# Mutating a nanobody against a putative pterin-4-alpha-carbinolamine dehydratase

The target is a putative pterin-4-alpha-carbinolamine dehydratase: MMRLSETEITEELKKIEGWAIKDNKLHKEFQFDSFNQAFGFMTRAAMEIEKMNHHPEWFNVYNRITVDLTTHDAGGITNNDINLARILNSLV

The starting nanobody, numbered sequentially along its chain, is: QVQLVESGGGLVQAGGSLRLSCAASGFTVSNNDMHWYRQAPGKEREWVAAIFGRSGETHYADSVKGRFTISRDNAKNTVYLQMNSLKPEDTAVYYCNVLLPGRGISLGNYWGQGTQVTVSS

The predicted pose of the binder on its target:
Amino acid sequence: MMRLSETEITEELKKIEGWAIKDNKLHKEFQFDSFNQAFGFMTRAAMEIEKMNHHPEWFNVYNRITVDLTTHDAGGITNNDINLARILNSLV
Amino acid sequence: QVQLVESGGGLVQAGGSLRLSCAASGFTVSNNDMHWYRQAPGKEREWVAAIFGRSGETHYADSVKGRFTISRDNAKNTVYLQMNSLKPEDTAVYYCNVLLPGRGISLGNYWGQGTQVTVSS
């Protein structure tokens, strides 16, 4: 899996609503109406994450979920991170 | 059953215009992010444009920005790509794409059959 250039990342960000670069990772904060909705989102996401074997760094407090995506083996952002961002957006 | 059917491709002279259509069935276009991609012979599939379901925001690859416009008609459950000022390098098969929650816990990545656009110099 190859690390994307800054130019490539800028182009890919156009495909994924609400994501930005923060500390060299793809970053998005999700907010739901309730804890149950937030946890349900994480549960559905976990199933897709398991299928693709590419895991986020994520943090949940009540109805908010902060997600950071990077590919450690590549030392940066790869297409796997972009694909997971797109998956997470489709699950909202 | 989810289905995407592209149409409107053809042969056009450089500088001309075409409008592509993507008729969707089995899901609601307005609830989902819809994308156009294209693939020229011997090249990798390239993202062209998106319209976000939630916000209605549109975004374009740098290579087509200012020349192409993505839009949708929710009543017809159809997405469009208006292509103006066409160049020979726009020659490709154009595909409509959506990523949907599948039944139960699965996601599905759906593509249409594609429609050929050929731009002659």
């Amino acid at each position: 899996m190859m690390r994307l250039s800054e130019t490539e990342i800028t182009e890919e960000l156009k495909k994924i609503e609400g994501w930005a670069i923060k500390d060299n990772k793809l970053h998005k904060e999700f907010q739901f109406d309730s804890f149950n909705q937030a946890f349900g989102f994480m549960t559905r996401a976990a199933m897709e994450i398991e299928k693709m074997n590419h895991h986020p760094e994520w943090f949940n407090v009540y109805n908010r979920i902060t997600v950071d995506l990077t590919t450690h083996d590549a030392g940066g952002i790869t297409n796997n991170d972009i694909n997971l961002a797109r998956i997470l957006n489709s699950l909202v | 059953q989810v289905q995407l059917v592209e149409s409107g491709g053809g042969l056009v002279q450089a500088g001309g215009s075409l409008r592509l259509s993507c008729a969707a069935s089995g899901f609601t276009v307005s609830n989902n992010d819809m994308h156009w991609y294209r693939q020229a012979p011997g090249k990798e599939r390239e993202w062209v444009a998106a319209i976000f379901g939630r916000s209605g925001e549109t975004h374009y690859a740098d290579s087509v920005k200012g020349r192409f416009t993505i839009s949708r008609d929710n009543a017809k459950n159809t997405v469009y790509l208006q292509m103006n000022s066409l160049k020979p390098e726009d020659t490709a098969v154009y595909y409509c794409n959506v990523l949907l929650p599948g039944r139960g816990i699965s996601l599905g990545n759906y593509w249409g059959q594609g429609t050929q656009v050929t731009v002659s110099s």

All structures and changes in binding described here are predictions, not measurements.

## What comes of serine 55 to valine, asparagine 97 to tryptophan, valine 98 to glutamate and leucine 107 to lysine?

Predicted affinity decreases sharply against the template, the best design so far, which here is the starting nanobody. In the template, Ser55 and Asn97 hydrogen-bond to target Glu17 and Arg86 respectively, Val98 grazes that arginine, and Leu107 rests against target Glu48, Ile87 and Leu91. The variant cannot be placed reliably, and no single mutation can be blamed.

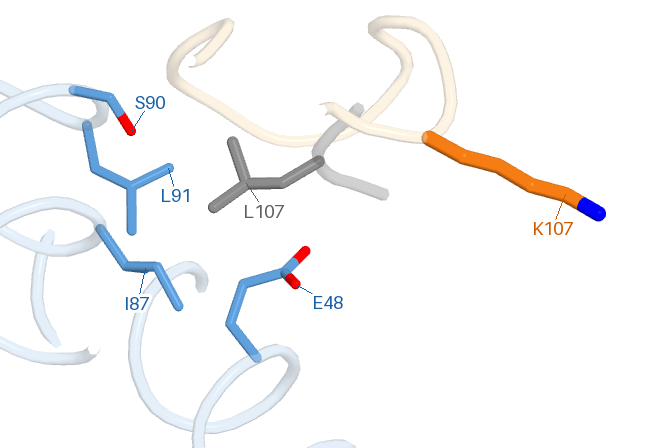
Leucine 107 to lysine, overlaid on the template's pose, with the old side chain gray, the new one orange and target Glu48, Ile87, Ser90 and Leu91 blue. These views use one predicted model apiece and draw its polar contacts as dashes; the discussion ignores those that don't recur across predictions.

## What does phenylalanine 52 to glutamine do?

The modelled interaction gets much weaker. The binder's Phe52, in CDR2, lies against target Lys15, Ile16 and Glu17, and with glutamine no dependable arrangement emerges. A flexible polar side chain probably cannot replace the ring's broad nonpolar surface.

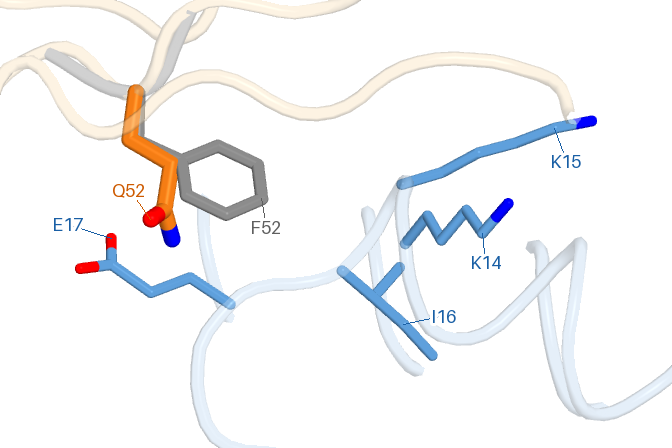
Phenylalanine 52 to glutamine, overlaid on the template's pose beside target Lys14 through Glu17.

## How do aspartate 33 to glycine, phenylalanine 52 to leucine, arginine 54 to glutamine and leucine 99 to glycine fare?

This variant comes out far behind in the prediction, with its placement uncertain. It removes Asp33 from beside the like-charged target Glu17 and alters the lightly engaged Arg54, but also gives up the Phe52 ring and the Leu99 side chain that covers target Arg86, Ile87 and Ser90. Lost packing may outweigh any relief from repulsion.

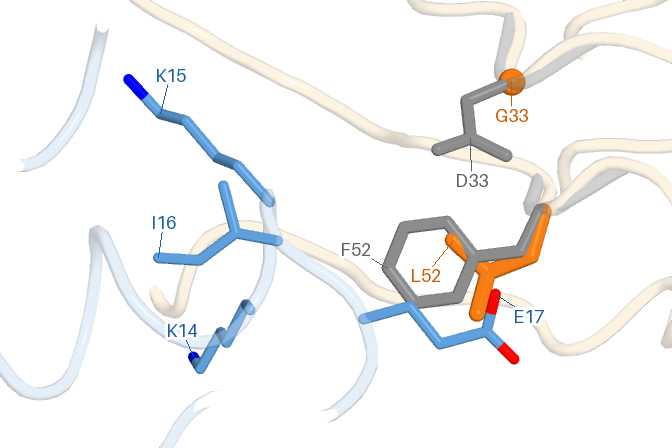
Phenylalanine 52 to leucine and aspartate 33 to glycine, overlaid on the template's pose near target Lys14 through Glu17.

## What about glycine 53 to serine, proline 101 to alanine, isoleucine 105 to glycine and asparagine 109 to aspartate?

Predicted affinity is about unchanged, and the template stays. In CDR3, Ala101 meets target Leu91, Asp109 forms a salt bridge with target Arg86, and position 105 trades contact with target Met47 for a backbone hydrogen bond to target Lys51. Binder Ser53 makes no lasting contact. Elsewhere the binder gains a backbone hydrogen bond at Ser55 and loses bonds at Asn97 and Leu107, so gains and losses may cancel.

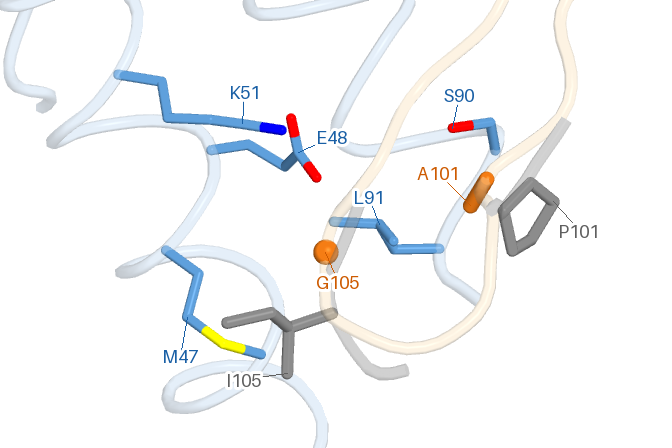
Isoleucine 105 to glycine and proline 101 to alanine, with target Met47, Glu48, Lys51, Ser90 and Leu91.

## What follows from phenylalanine 52 to asparagine with leucine 107 to isoleucine?

The modelled interaction weakens greatly, and no convincing complex forms. Isoleucine branches closer to the backbone and may fit differently against target Ile87 and Leu91. Replacing the ring with an amide echoes the glutamine variant, though the two effects are not separated here.

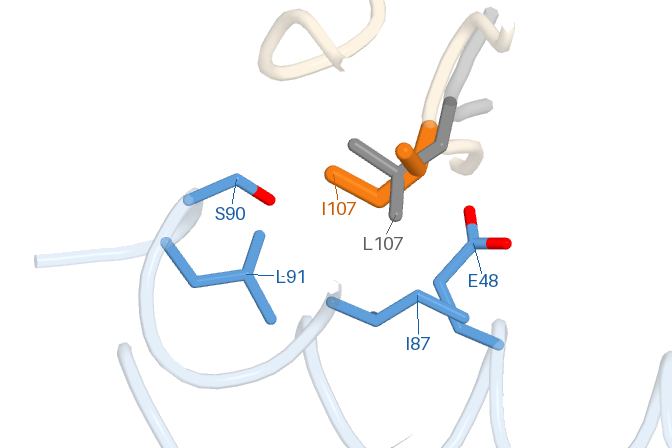
Leucine 107 to isoleucine, with target Glu48, Ile87, Ser90 and Leu91.

## How do serine 106 to isoleucine and asparagine 109 to aspartate compare with the template?

Predicted affinity increases, and this variant becomes the template. Binder Asp109 pairs with the positive target Arg86, where asparagine had no stable partner, while Ile106 loses serine's faint contacts with target Glu48 and Lys51. Hydrogen bonds from binder Asn97 and Leu107 disappear. The salt bridge plausibly helps, but it also appeared in an earlier variant with no net gain.

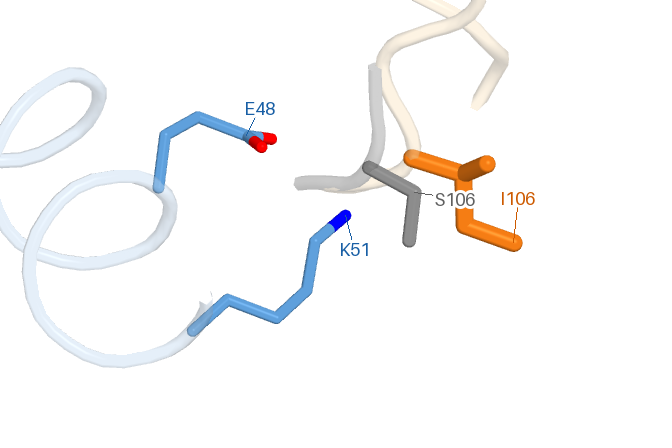
Serine 106 to isoleucine, with target Glu48 and Lys51.

## What happens with aspartate 33 to alanine and serine 55 to alanine?

The pair falls far behind in the prediction and has no trustworthy placement. Both positions face target Glu17: one mutation removes a like charge, the other a hydrogen-bonding hydroxyl. The hydrogen bond may matter more than the repulsion.

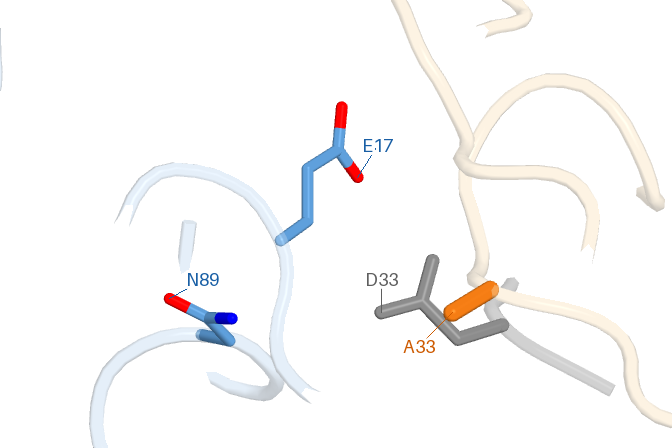
Aspartate 33 to alanine, with target Glu17 and Asn89.

## What is the effect of histidine 59 to arginine?

The modelled interaction gets much stronger, and Arg59 joins the template. Histidine at this CDR2 position simply leans on target Lys14, whereas arginine hydrogen-bonds to the backbone of target Leu13 and Lys14. Its length and multiple donors probably let it reach carbonyl oxygens that histidine cannot.

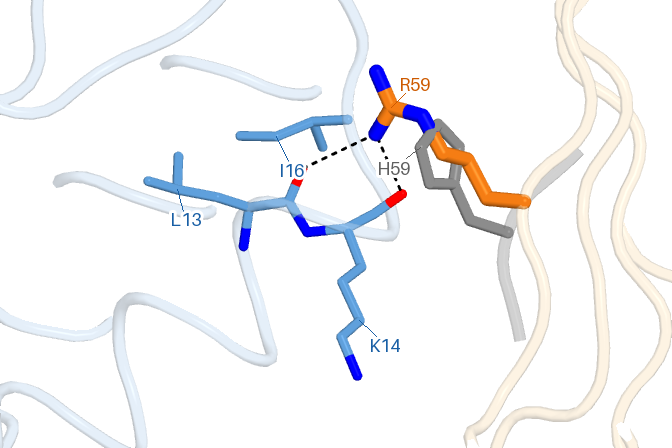
Histidine 59 to arginine, with target Leu13, Lys14 and Ile16.

## Where do histidine 35 to tryptophan, phenylalanine 52 to histidine, leucine 99 to asparagine and arginine 103 to tyrosine lead?

Predicted affinity drops steeply, leaving the binder's position unresolved. In the template, His35 contacts target Lys15, Leu99 contacts target Arg86 and Ser90, and Arg103 only brushes target Arg44. Tryptophan may crowd its site, while the mutations at 52 and 99 make two nonpolar packing residues more polar.

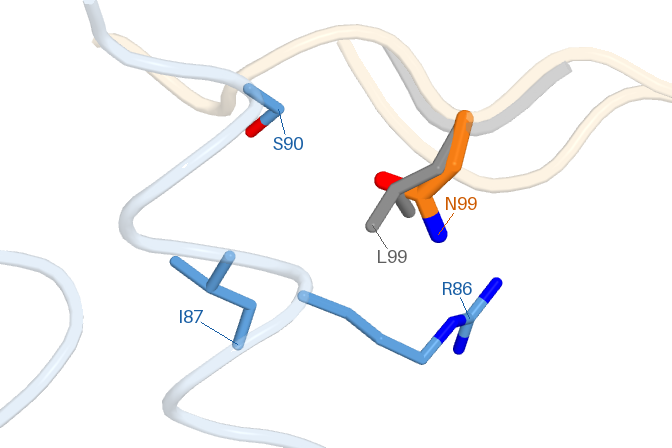
Leucine 99 to asparagine, overlaid on the template's pose beside target Arg86, Ile87 and Ser90.

## What do asparagine 32 to tyrosine and isoleucine 105 to glycine change?

The variant comes out behind in the prediction. Tyr32, in CDR1, gains a glancing contact with target Ser90, and binder position 105 has no persistent partner before or after. The contacts do not explain the decline.

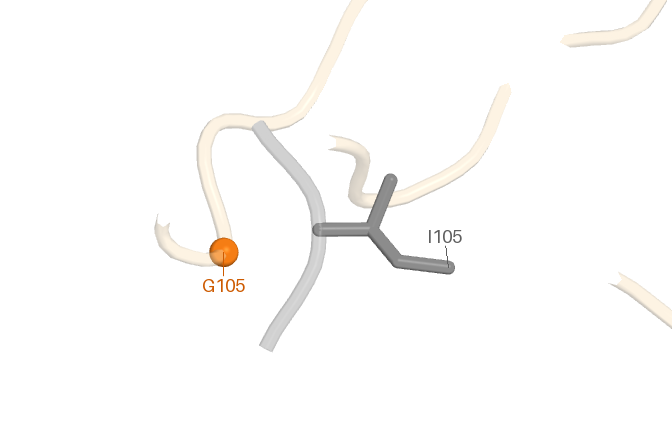
Isoleucine 105 to glycine, with the template overlaid on the variant's pose and no target residue near enough to draw.

## How does phenylalanine 52 to lysine work out alongside glycine 102 to tyrosine?

The modelled interaction is far weaker, with no reliable geometry. Lysine puts a flexible charged chain in place of the ring, and tyrosine adds bulk where glycine just reaches target Glu48. Any attraction between the lysine and target Glu17 seems insufficient to compensate.

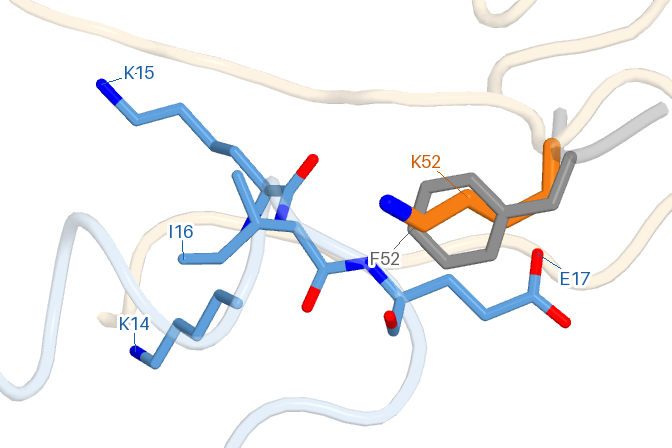
Phenylalanine 52 to lysine, with target Lys14 through Glu17.

## What results from aspartate 33 to lysine, serine 55 to glutamate, leucine 107 to methionine and aspartate 109 to glutamate?

Predicted affinity decreases greatly, and the new contacts cannot be assigned. Binder Lys33 could complement target Glu17, but Glu55 turns a hydrogen-bond partner of that residue into a like charge. Longer side chains at 107 and 109 may also disturb the fit against target Ile87 and Arg86.

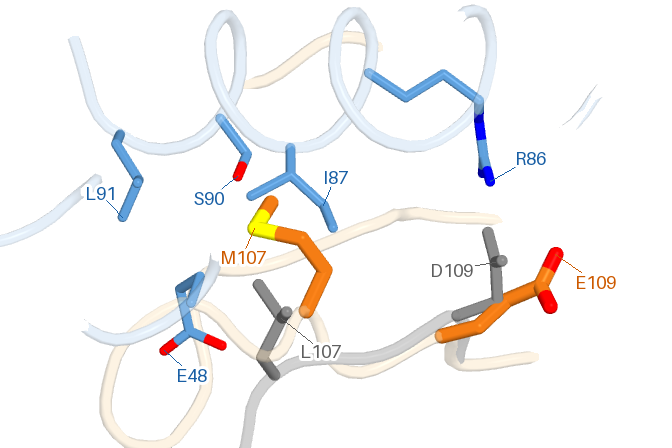
Leucine 107 to methionine and aspartate 109 to glutamate, overlaid on the template's pose near target Glu48, Arg86 and Ile87.

## And phenylalanine 52 to asparagine, glutamate 57 to glycine, arginine 59 to leucine and arginine 103 to lysine?

This combination lands far behind in the prediction, without a credible placement. The binder sheds a like charge near target Glu17 and keeps the peripheral charge at 103. However, it loses the Phe52 ring, and leucine's side chain cannot donate Arg59's hydrogen bonds.

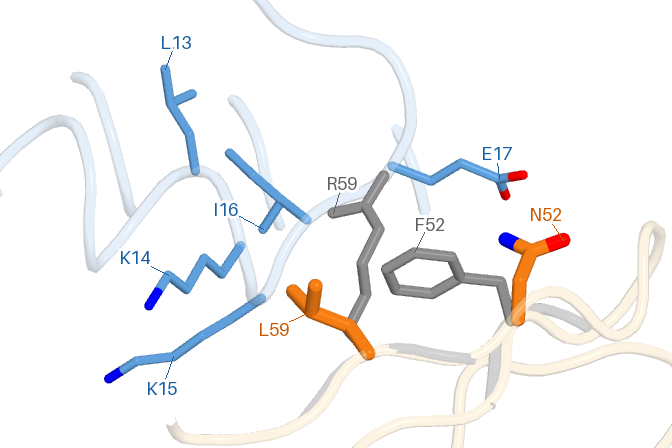
Arginine 59 to leucine and phenylalanine 52 to asparagine, overlaid on the template's pose beside target Leu13 through Glu17.

## What does phenylalanine 52 to leucine do alone?

The modelled interaction gets much weaker. Leucine still touches target Glu17 but no longer covers Lys15 and Ile16. Binder Arg59 gains a hydrogen bond to the target's Ile16 backbone, while binder Lys65 approaches the like-charged target Lys14. Hydrophobicity alone seems inadequate here, so the ring's size and flatness probably matter.

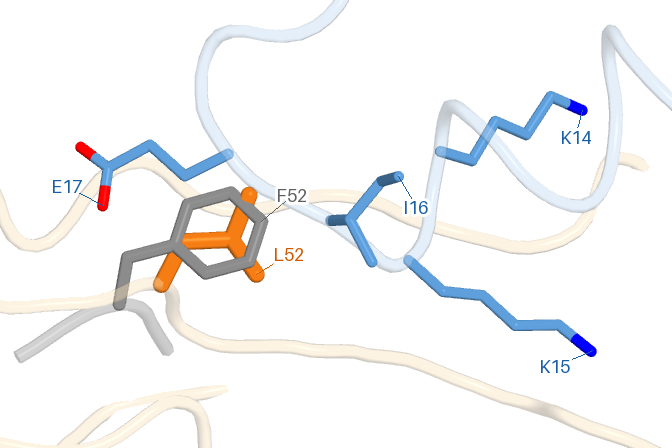
Phenylalanine 52 to leucine, with target Lys14 through Glu17.

## How do asparagine 32 to tyrosine, isoleucine 105 to glycine, isoleucine 106 to serine and leucine 107 to serine fare together?

They come out ahead in the prediction, and all four enter the template. The restored Ser106 and the new Ser107 both make backbone hydrogen bonds to target Glu48, and Ser107 adds one through its hydroxyl, replacing leucine's packing against target Glu48 and Ile87. Binder Tyr32 and Gly105 only skim the target, and Pro101 takes over from Leu99 against target Ser90.

Since the mutations at 32 and 105 fell behind as a pair, the two serines together appear to make the difference, probably by offering donors to the carboxylate.

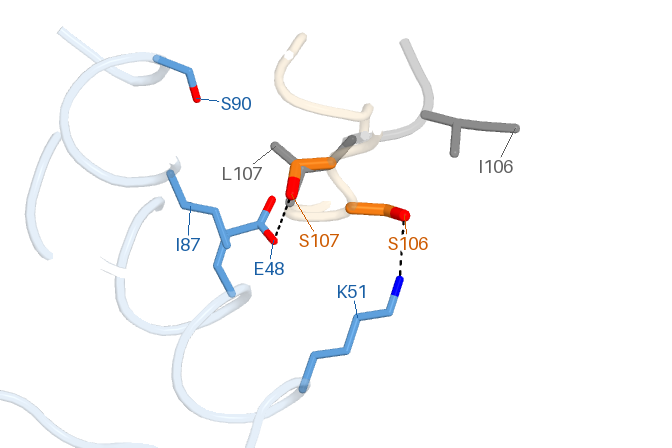
Leucine 107 to serine and isoleucine 106 to serine, with target Glu48, Lys51, Ile87 and Ser90.

## What comes of aspartate 33 to glutamine with glycine 105 to methionine?

Predicted affinity decreases. Binder Gln33 replaces a repulsive charge with hydrogen bonds to target Asn89 and the backbone of target Lys15 and Glu17, while Met105 merely grazes target Lys51. Binder Tyr32 settles against target Ser90, and a backbone bond to target Glu48 shifts from binder Ser107 to Gly102. These mostly attractive changes leave the result unexplained.

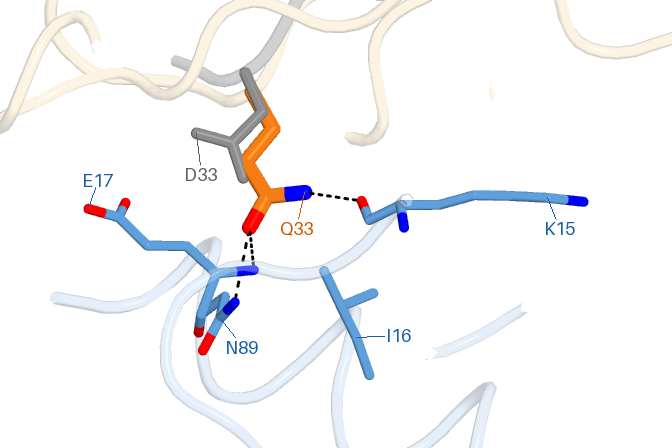
Aspartate 33 to glutamine, with target Lys15, Ile16, Glu17 and Asn89.

## What about arginine 54 to asparagine, serine 55 to glycine, proline 101 to glycine and glycine 105 to aspartate?

The modelled interaction weakens sharply, and no clear binding mode remains. In the template, Arg54 rests on target Val92, Ser55 bonds to target Glu17, and Pro101 sits against target Ser90 and Leu91. Besides removing those side chains, the variant may loosen two loops and bring a negative charge near target Glu48.

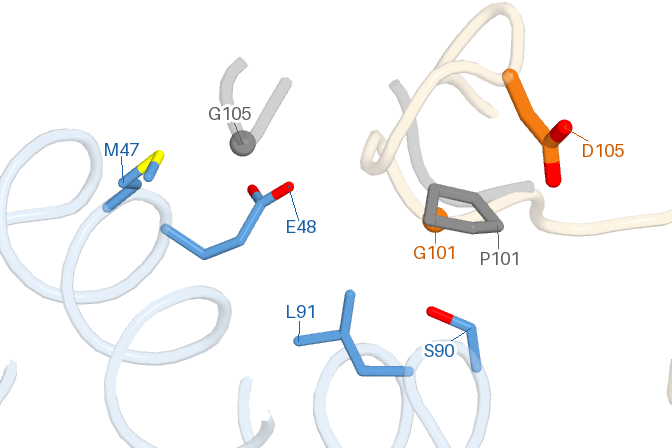
Proline 101 to glycine and glycine 105 to aspartate, overlaid on the template's pose near target Met47, Glu48, Ser90 and Leu91.

## How does phenylalanine 52 to leucine behave in the current template?

Predicted affinity again falls steeply. Leucine keeps only the contact with target Glu17, and binder Ser107 loses its backbone bond to target Glu48. The remodelled CDR3 apparently cannot make up for the missing ring.

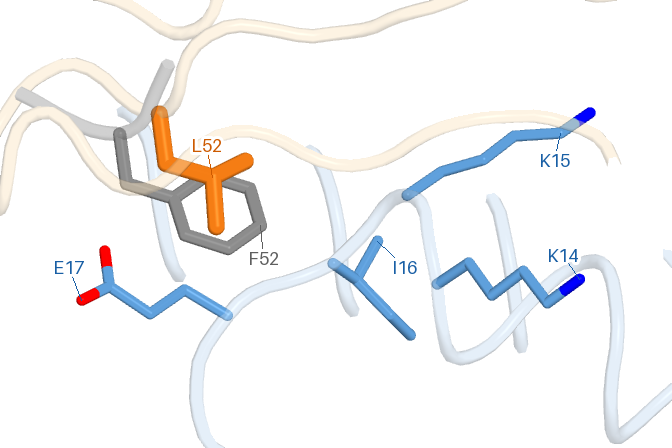
Phenylalanine 52 to leucine, beside target Lys14, Lys15, Ile16 and Glu17.

## Which design leads overall, and what does this target want?

The best design is far ahead of the start in the prediction and has a confidently modelled interface. It carries asparagine 32 to tyrosine, histidine 59 to arginine, isoleucine 105 to glycine, leucine 107 to serine and asparagine 109 to aspartate.

Its sequence is: QVQLVESGGGLVQAGGSLRLSCAASGFTVSNYDMHWYRQAPGKEREWVAAIFGRSGETRYADSVKGRFTISRDNAKNTVYLQMNSLKPEDTAVYYCNVLLPGRGGSSGDYWGQGTQVTVSS

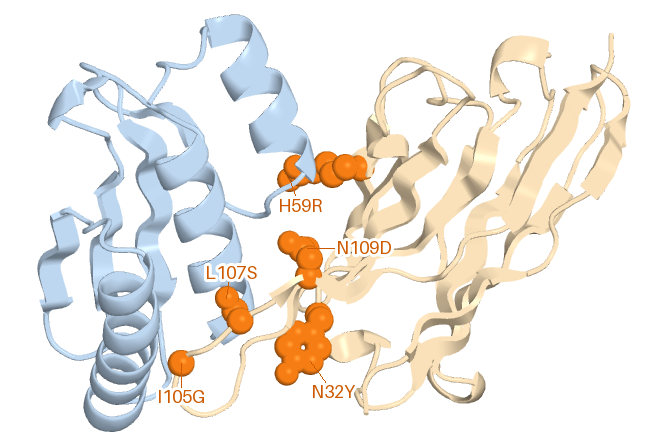
The whole final complex, with the target pale blue, the binder pale orange and side chains that differ from the start as orange spheres.

Along target Leu13 through Glu17, the predictions favor a broad nonpolar ring at binder position 52 and a long hydrogen-bond donor, arginine, at 59. Single mutations support both. Binder His35 and Trp47 add packing there, Ser55 bonds to target Glu17, and Asp62 pairs with target Lys14.

In CDR3, where the evidence comes from combined mutations, the predictions favor serines at 106 and 107 for target Glu48 and aspartate at 109 for target Arg86. Nonpolar Leu99 and Pro101 cover the target helix from Arg86 to Leu91.

They disfavor replacing Phe52, even with leucine, and combinations that strip away Ser55 or Leu99. The binder's Asp33 and Glu57 look poorly matched to target Glu17, yet every variant that changes either, always alongside other mutations, has lower predicted affinity.